Mutating a nanobody against a Rhodobacterales UPF0102 protein

The target is UPF0102 protein SAMN05421849_1802, from Rhodobacterales.

Target sequence: MGNEMQQTRALRGARAYHSGLAAEDSVARLYERRGYRMVARRWRSRAGEIDLVADDSDELVFVEVKKARSFAAAAERIGRRQMRRIGLAAQDYLENSGRGILTNMRFDVALVDAGGGVQLIENAFEAA

Starting nanobody, numbered sequentially along the chain: EVQLVESGGGLVQAGGSLRLSCVASGITGRLNFMAWYRQPPGNERDWVATIVGDSTEYADSVKGRFTVSRDNAKNTLYLQMNSLEPEDTATYYCWDSLRKIWGQGTLVTVSS

Computed backbone of the complex, before any changes:
């Protein structure tokens, strides 16, 4: 139970962390192919972490990336508390970036299945 | 308060069709993370279908016969059920996975 179990859990955590980075990279590339500029990744505030922030000059897009065995399973990992935290973090991003109050915001969810398929759900939720 | 209310259930003969509706009230935003579940008499709730954005997924037992859809302008989730079988008899519930809210349920009875 001691060091071997802790090392096994650490290795599993490291693989999950790296798998999450790969999923985020795939999603970031998808946004870039669609003409967005990625302006932040894993942006952190006291309210929470935003996986990706994309900009197309008309709006800021705050993206949550969820990976699981299927799109339905990935969607079940989305919850009201998480969405509230993302909304608060997005407000912090606007304040720290010097963007004006007329900046349009959009909250997207990118679902990544086990096969590496990506589904982008634009305007997936609202912060309030 | 956000509430989900199902309707459209009833008695139908095997081979028939029904369309269920789930109307959301008190919501701010869209119905992007929705599902249908069903509870056969005396059994636990079983997953039927999920709609997330434009993506849909179905339980094997209903694939090809049931279609989930959404009308955000009406805040309504639909389940079109075709080629109904007696085994489809259940109370059908809509589920909002973002808000973690169940509907009240609507009973579907399929006679042989």
């Amino acid at each position: 139970m001691g060091n071997e179990m802790q090392q096994t859990r650490a290795l599993r955590g490291a693989r999950a962390y790296h798998s999450g980075l790969a999923a985020e990279d795939s999603v970031a590339r998808l946004y870039e192919r669609r003409g967005y500029r990625m302006v932040a990744r894993r942006w952190r505030s006291r309210a929470g972490e935003i996986d990706l922030v994309a900009d197309d000059s008309d709006e800021l897009v705050f993206v949550e990336v969820k990976k699981a065995r299927s799109f339905a399973a990935a969607a079940e990992r989305i919850g009201r508390r998480q969405m509230r935290r993302i909304g608060l973090a997005a407000q912090d991003y606007l304040e720290n970036s010097g963007r004006g109050i007329l900046t349009n915001m959009r909250f997207d969810v990118a679902l990544v299945d086990a096969g590496g398929g990506v589904q982008l759900i634009e305007n997936a939720f609202e912060a309030a | 308060e956000v509430q989900l209310v199902e309707s459209g259930g009833g008695l139908v003969q095997a081979g028939g069709s029904l369309r269920l509706s789930c109307v959301a009230s008190g919501i701010t935003g869209r119905l992007n993370f929705m599902a249908w579940y069903r509870q056969p008499p005396g059994n636990e709730r079983d997953w039927v279908a999920t709609i997330v954005g434009d993506s849909t997924e179905y339980a094997d037992s209903v694939k090809g016969r049931f279609t989930v859809s959404r009308d955000n302008a009406k805040n309504t989730l639909y389940l079109q059920m075709n080629s109904l079988e007696p085994e489809d008899t259940a109370t059908y519930y809509c589920w909002d996975s973002l808000r973690k809210i169940w509907g009240q349920g609507t009973l579907v009875t399929v006679s042989s």

Nothing here is measured in a lab: every structure is predicted, and every mutation's effect is judged by computation from the modelled interface.

The starting nanobody is the first parent, and the first mutant is G29N+S55D. G29, in CDR1, only grazes target E126, while S55, in CDR2, lies against target Q119 and hydrogen-bonds to it. The mutant scores far below the parent and has no reliable pose. Losing glycine's flexibility or placing a charge beside Q119 could be responsible, but the pair cannot be separated, and neither is kept.

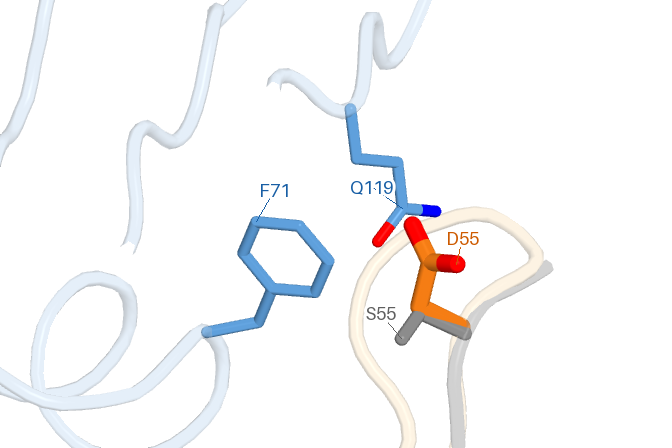
S55D overlaid on the parent's pose near target F71 and Q119, with the old side chain gray, the new one orange and target residues blue. Here and below, any dashes link polar atoms that lie close in one sampled model; a bond that most other predictions lack is treated as absent in the text.

T50A+S97N changes T50 in CDR2, which rests on target A72, and S97 in CDR3, which lightly brushes target A75, E76 and I78. It underperforms in silico and is dropped. Its placement is uncertain, so the cause is a guess: alanine may cover A72 less well, or asparagine may be too polar for its surroundings.

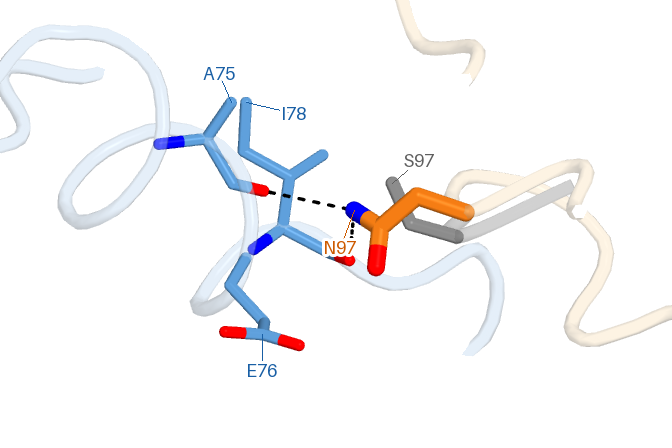
S97N with target A75, E76 and I78.

In T28L+G53S, both original residues are at the fringe of the interface, T28 of CDR1 near target E126 and G53 of CDR2 near target Q119 and I121. The result falls far below the parent, with no dependable pose. Such faint contacts do not explain the drop, though either mutation might disturb the shape of its loop.

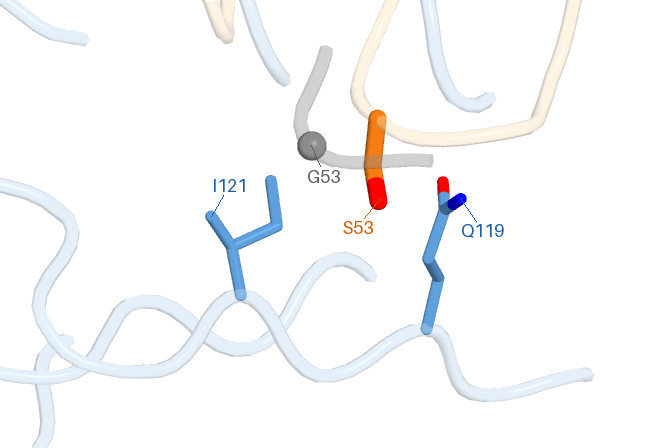
G53S with target Q119 and I121.

N32Y replaces a CDR1 asparagine that sits against target I121 and A124 and hydrogen-bonds to the backbone of N123 and A124. This mutant scores well below the parent and cannot be placed with confidence. A short amide suits close approach to a backbone, and a bulky ring probably cannot reproduce that geometry.

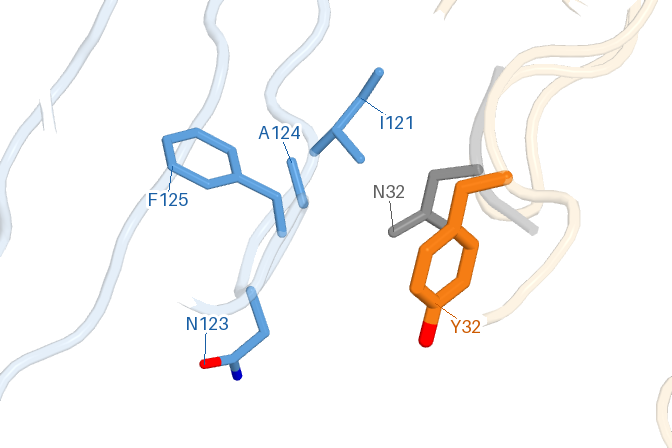
N32Y with target I121, N123, A124 and F125.

G29R+N32W alters the same asparagine along with the glycine near target E126. It underperforms by a wide margin, again without a trustworthy pose. Tryptophan may share tyrosine's difficulty, although the arginine could also contribute. The starting design remains the parent.

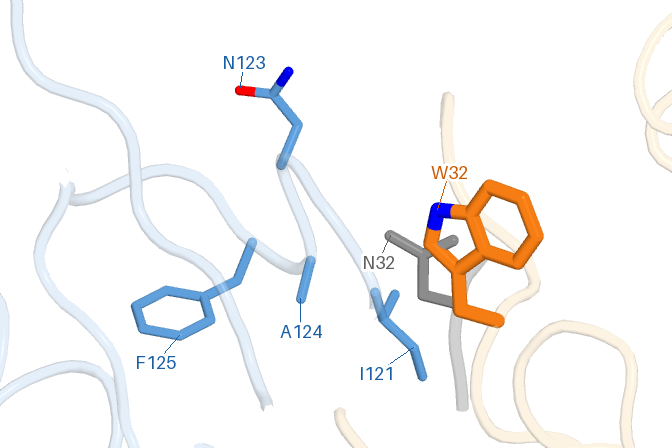
N32W with target I121, N123, A124 and F125.

S55F, on its own, exchanges the serine hydrogen-bonded to target Q119 for an aromatic residue. It scores above the parent. The hydrogen bond is gone, but the ring lies against both Q119 and target F71, and burying this nonpolar surface likely more than repays the loss. S55F is carried forward as the new parent.

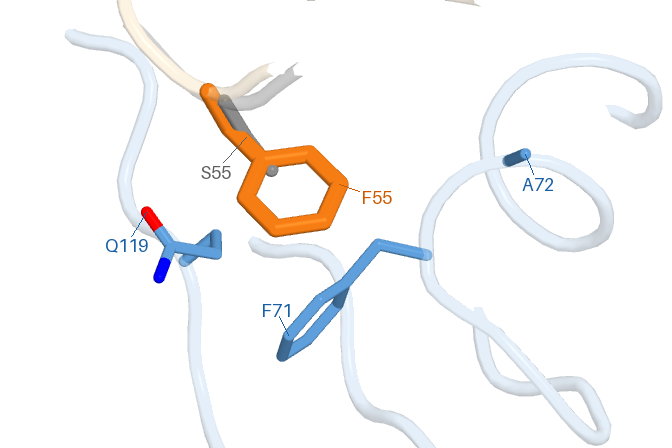
S55F with target F71, A72 and Q119.

E57T shortens a CDR2 glutamate that hydrogen-bonds to the backbone of target A72. The mutant lands far below the new parent and yields no convincing pose. Threonine can form hydrogen bonds too, but it probably lacks the reach for this one.

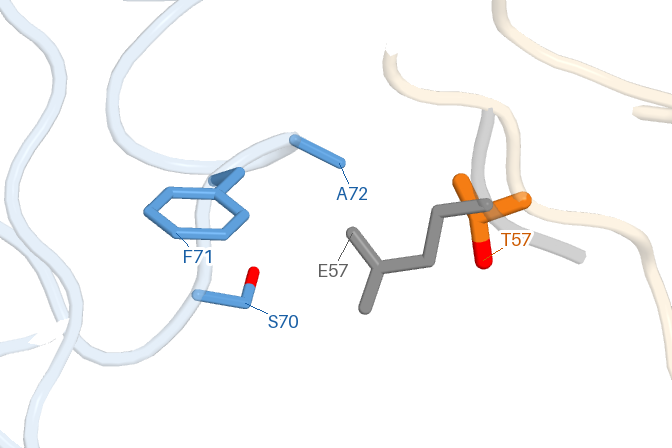
E57T with target S70, F71 and A72.

N32F+W95K changes two hydrogen-bonding residues. In this parent, N32 bonds to the backbone of target A124, and W95, at the base of CDR3, bonds to target E76. The pair underperforms heavily, leaving the pose unresolved. Phenylalanine has no polar group for the backbone, and lysine, though opposite in charge to E76, lacks tryptophan's rigid bulk. Either could account for the result.

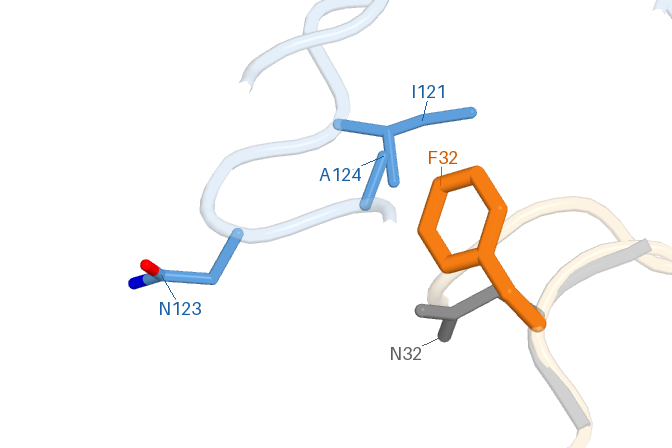
N32F overlaid on the parent's pose, with target I121, N123 and A124.

E57H puts an imidazole ring in place of the glutamate bonded to the backbone of target A72. It scores far below the parent, with no settled pose. Taken with E57T, this suggests that polarity is not enough and that the site favors glutamate's long, flexible arm and carboxylate tip.

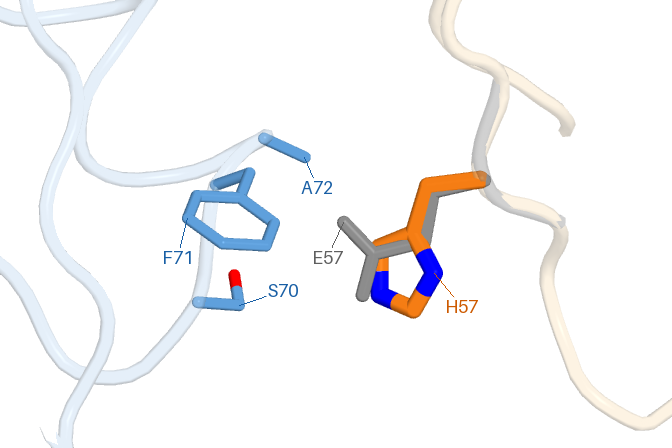
E57H overlaid on the parent's pose, with target S70, F71 and A72.

S97I+L98Y changes neighbors in CDR3. In the parent, S97 touches target E76, while L98 rests on target G79 and makes a backbone-to-backbone hydrogen bond with R80. The mutant far outperforms the parent in silico. I97 contacts target A75 as well as E76, and Y98 keeps the backbone bond while spreading over target I78, G79, R80, M83 and F125. Elsewhere, nanobody Y37 gains a hydrogen bond to target E76, and E57 settles against target A72. Fuller coverage of a largely nonpolar patch is the likely reason, though the credit belongs to the pair. Both mutations join S55F in the parent.

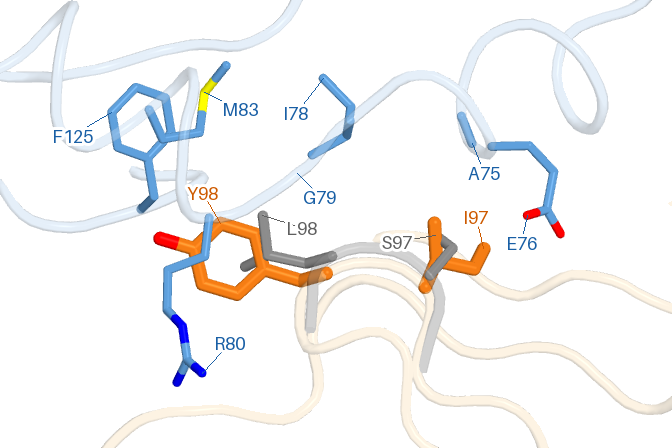
S97I+L98Y with target A75, E76, I78, G79, R80, M83 and F125.

K100I swaps out a CDR3 lysine that hydrogen-bonds to the backbone of target E76 and I78. Its score is far below the parent's. Isoleucine makes no lasting target contact, and although nanobody V52 gains contact with target A75, the bonds from W95 to target E76 and from Y98 to target R80 disappear. Lysine's amino group, a good partner for backbone carbonyls, appears to anchor the loop.

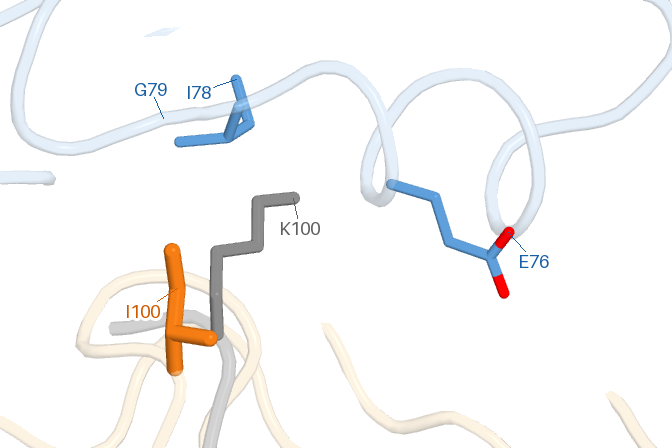
K100I with target E76, I78 and G79.

Y98H tries a different ring where tyrosine covers the target patch from I78 to M83 and F125. The mutant underperforms sharply and has no credible pose. Histidine is smaller and less hydrophobic than tyrosine, and more polar than the original leucine, so it is probably a poor match for this greasy surface.

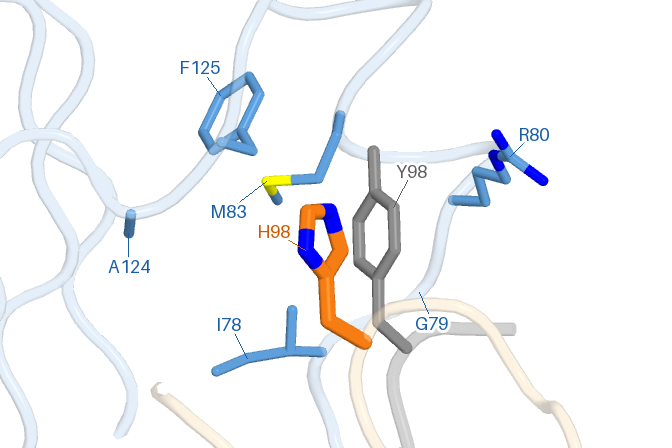
Y98H with target I78, G79, R80, M83, A124 and F125.

F55D places a carboxylate where the parent's ring meets target F71 and Q119. It scores much lower than the parent, and no clear pose emerges. Aspartate offers little nonpolar surface and is costly to strip of water, which may also have mattered in G29N+S55D.

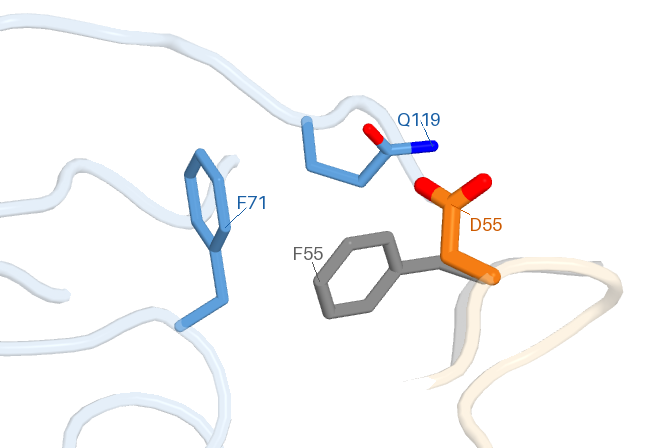
F55D overlaid on the parent's pose, with target F71 and Q119.

V52R lengthens and charges a CDR2 residue that, in this parent, sits against target I121. The mutant finishes far below the parent. Arginine reaches target F71 and hydrogen-bonds to Q119, but nanobody W47 and T50 lose contact with target A72, and Y37 loses its bond to target E76. The long side chain seems to push the surfaces out of register, so a new hydrogen bond comes at the expense of several existing contacts.

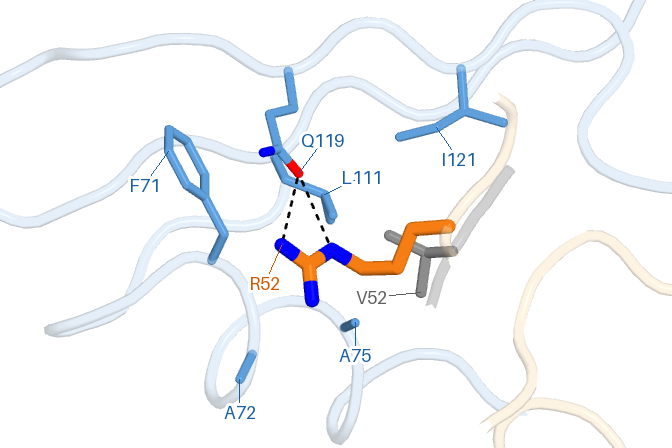
V52R with target F71, A72, A75, L111, Q119 and I121.

I97F introduces an aromatic ring where isoleucine meets target A75 and E76. In silico it underperforms badly, with no reliable placement. Both residues are hydrophobic, so shape is the likelier issue: the space against this target helix may admit isoleucine but not a broad ring.

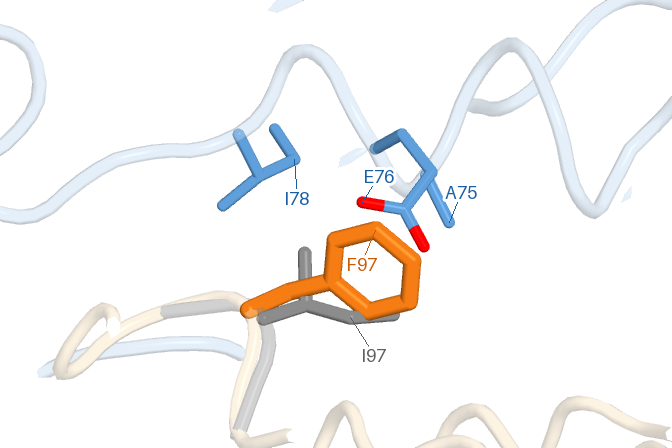
I97F overlaid on the parent's pose, with target A75, E76 and I78.

F55S restores the original serine in place of the ring on target F71 and Q119, keeping the CDR3 mutations. It scores far below the parent. Serine touches F71 but does not recover its bond to Q119. Nanobody V52 shifts from target I121 to F71 and A75, and N32 picks up I121, while the contacts of Y37 with target E76 and W47 with target A72 are lost. The ring therefore seems to help seat the wider interface.

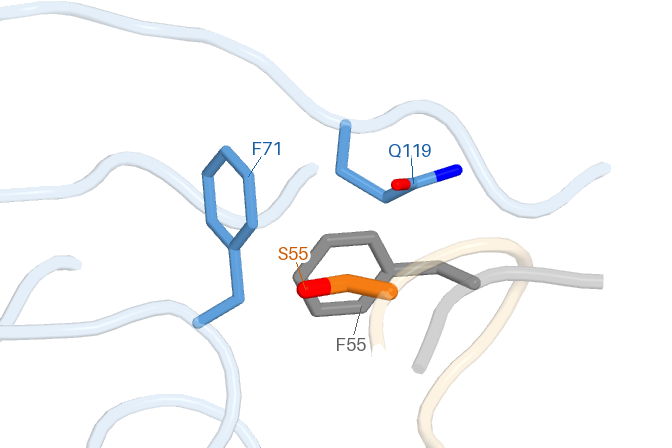
F55S with target F71 and Q119.

F55R offers a large, positively charged side chain to the same target pair, F71 and Q119. This mutant underperforms the parent by a long way. Arginine keeps contact with Q119 but not F71. Alongside the serine and aspartate results, this suggests that the position needs nonpolar, perhaps specifically aromatic, surface and that size alone will not do.

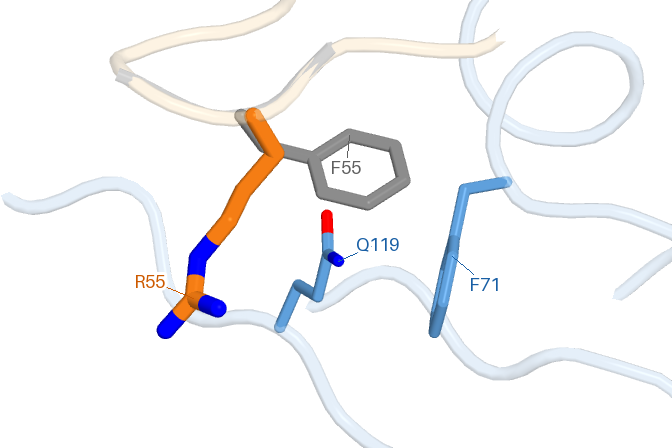
F55R with target F71 and Q119.

The best design overall is S55F+S97I+L98Y. It scores far above the starting nanobody, although its predicted interface is only moderately confident.

Final sequence: EVQLVESGGGLVQAGGSLRLSCVASGITGRLNFMAWYRQPPGNERDWVATIVGDFTEYADSVKGRFTVSRDNAKNTLYLQMNSLEPEDTATYYCWDIYRKIWGQGTLVTVSS

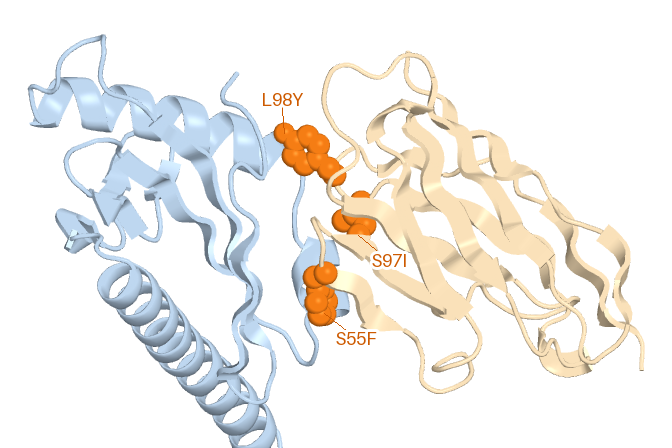
The final complex, with the target pale blue, the nanobody pale orange and the side chains that differ from the start shown as orange spheres.

For this target, the predictions favor well-fitted nonpolar side chains on two patches. One takes phenylalanine at nanobody position 55, against target F71 and Q119. The other takes isoleucine at 97 against target A75 and E76, with tyrosine at 98 across target I78, G79, R80, M83 and F125. Compact V52 on target I121 supports them, as do the unmutated F33 on target I78, V109 and A124 and W47 on target A72.

The predictions also favor keeping the polar anchors, especially those that reach the target's backbone: N32 to target A124, E57 to target A72, and K100 to target E76 and I78. Nanobody Y37 and W95 add hydrogen bonds to target E76, while R99 lies near the like-charged target R80, a possible liability that remains untested. The changes to avoid, by these predictions, are aromatic rings at 32 or 97, charged or small polar residues at 55, arginine at 52, histidine at 98, and replacements at 57 or 100 that give up the backbone hydrogen bonds.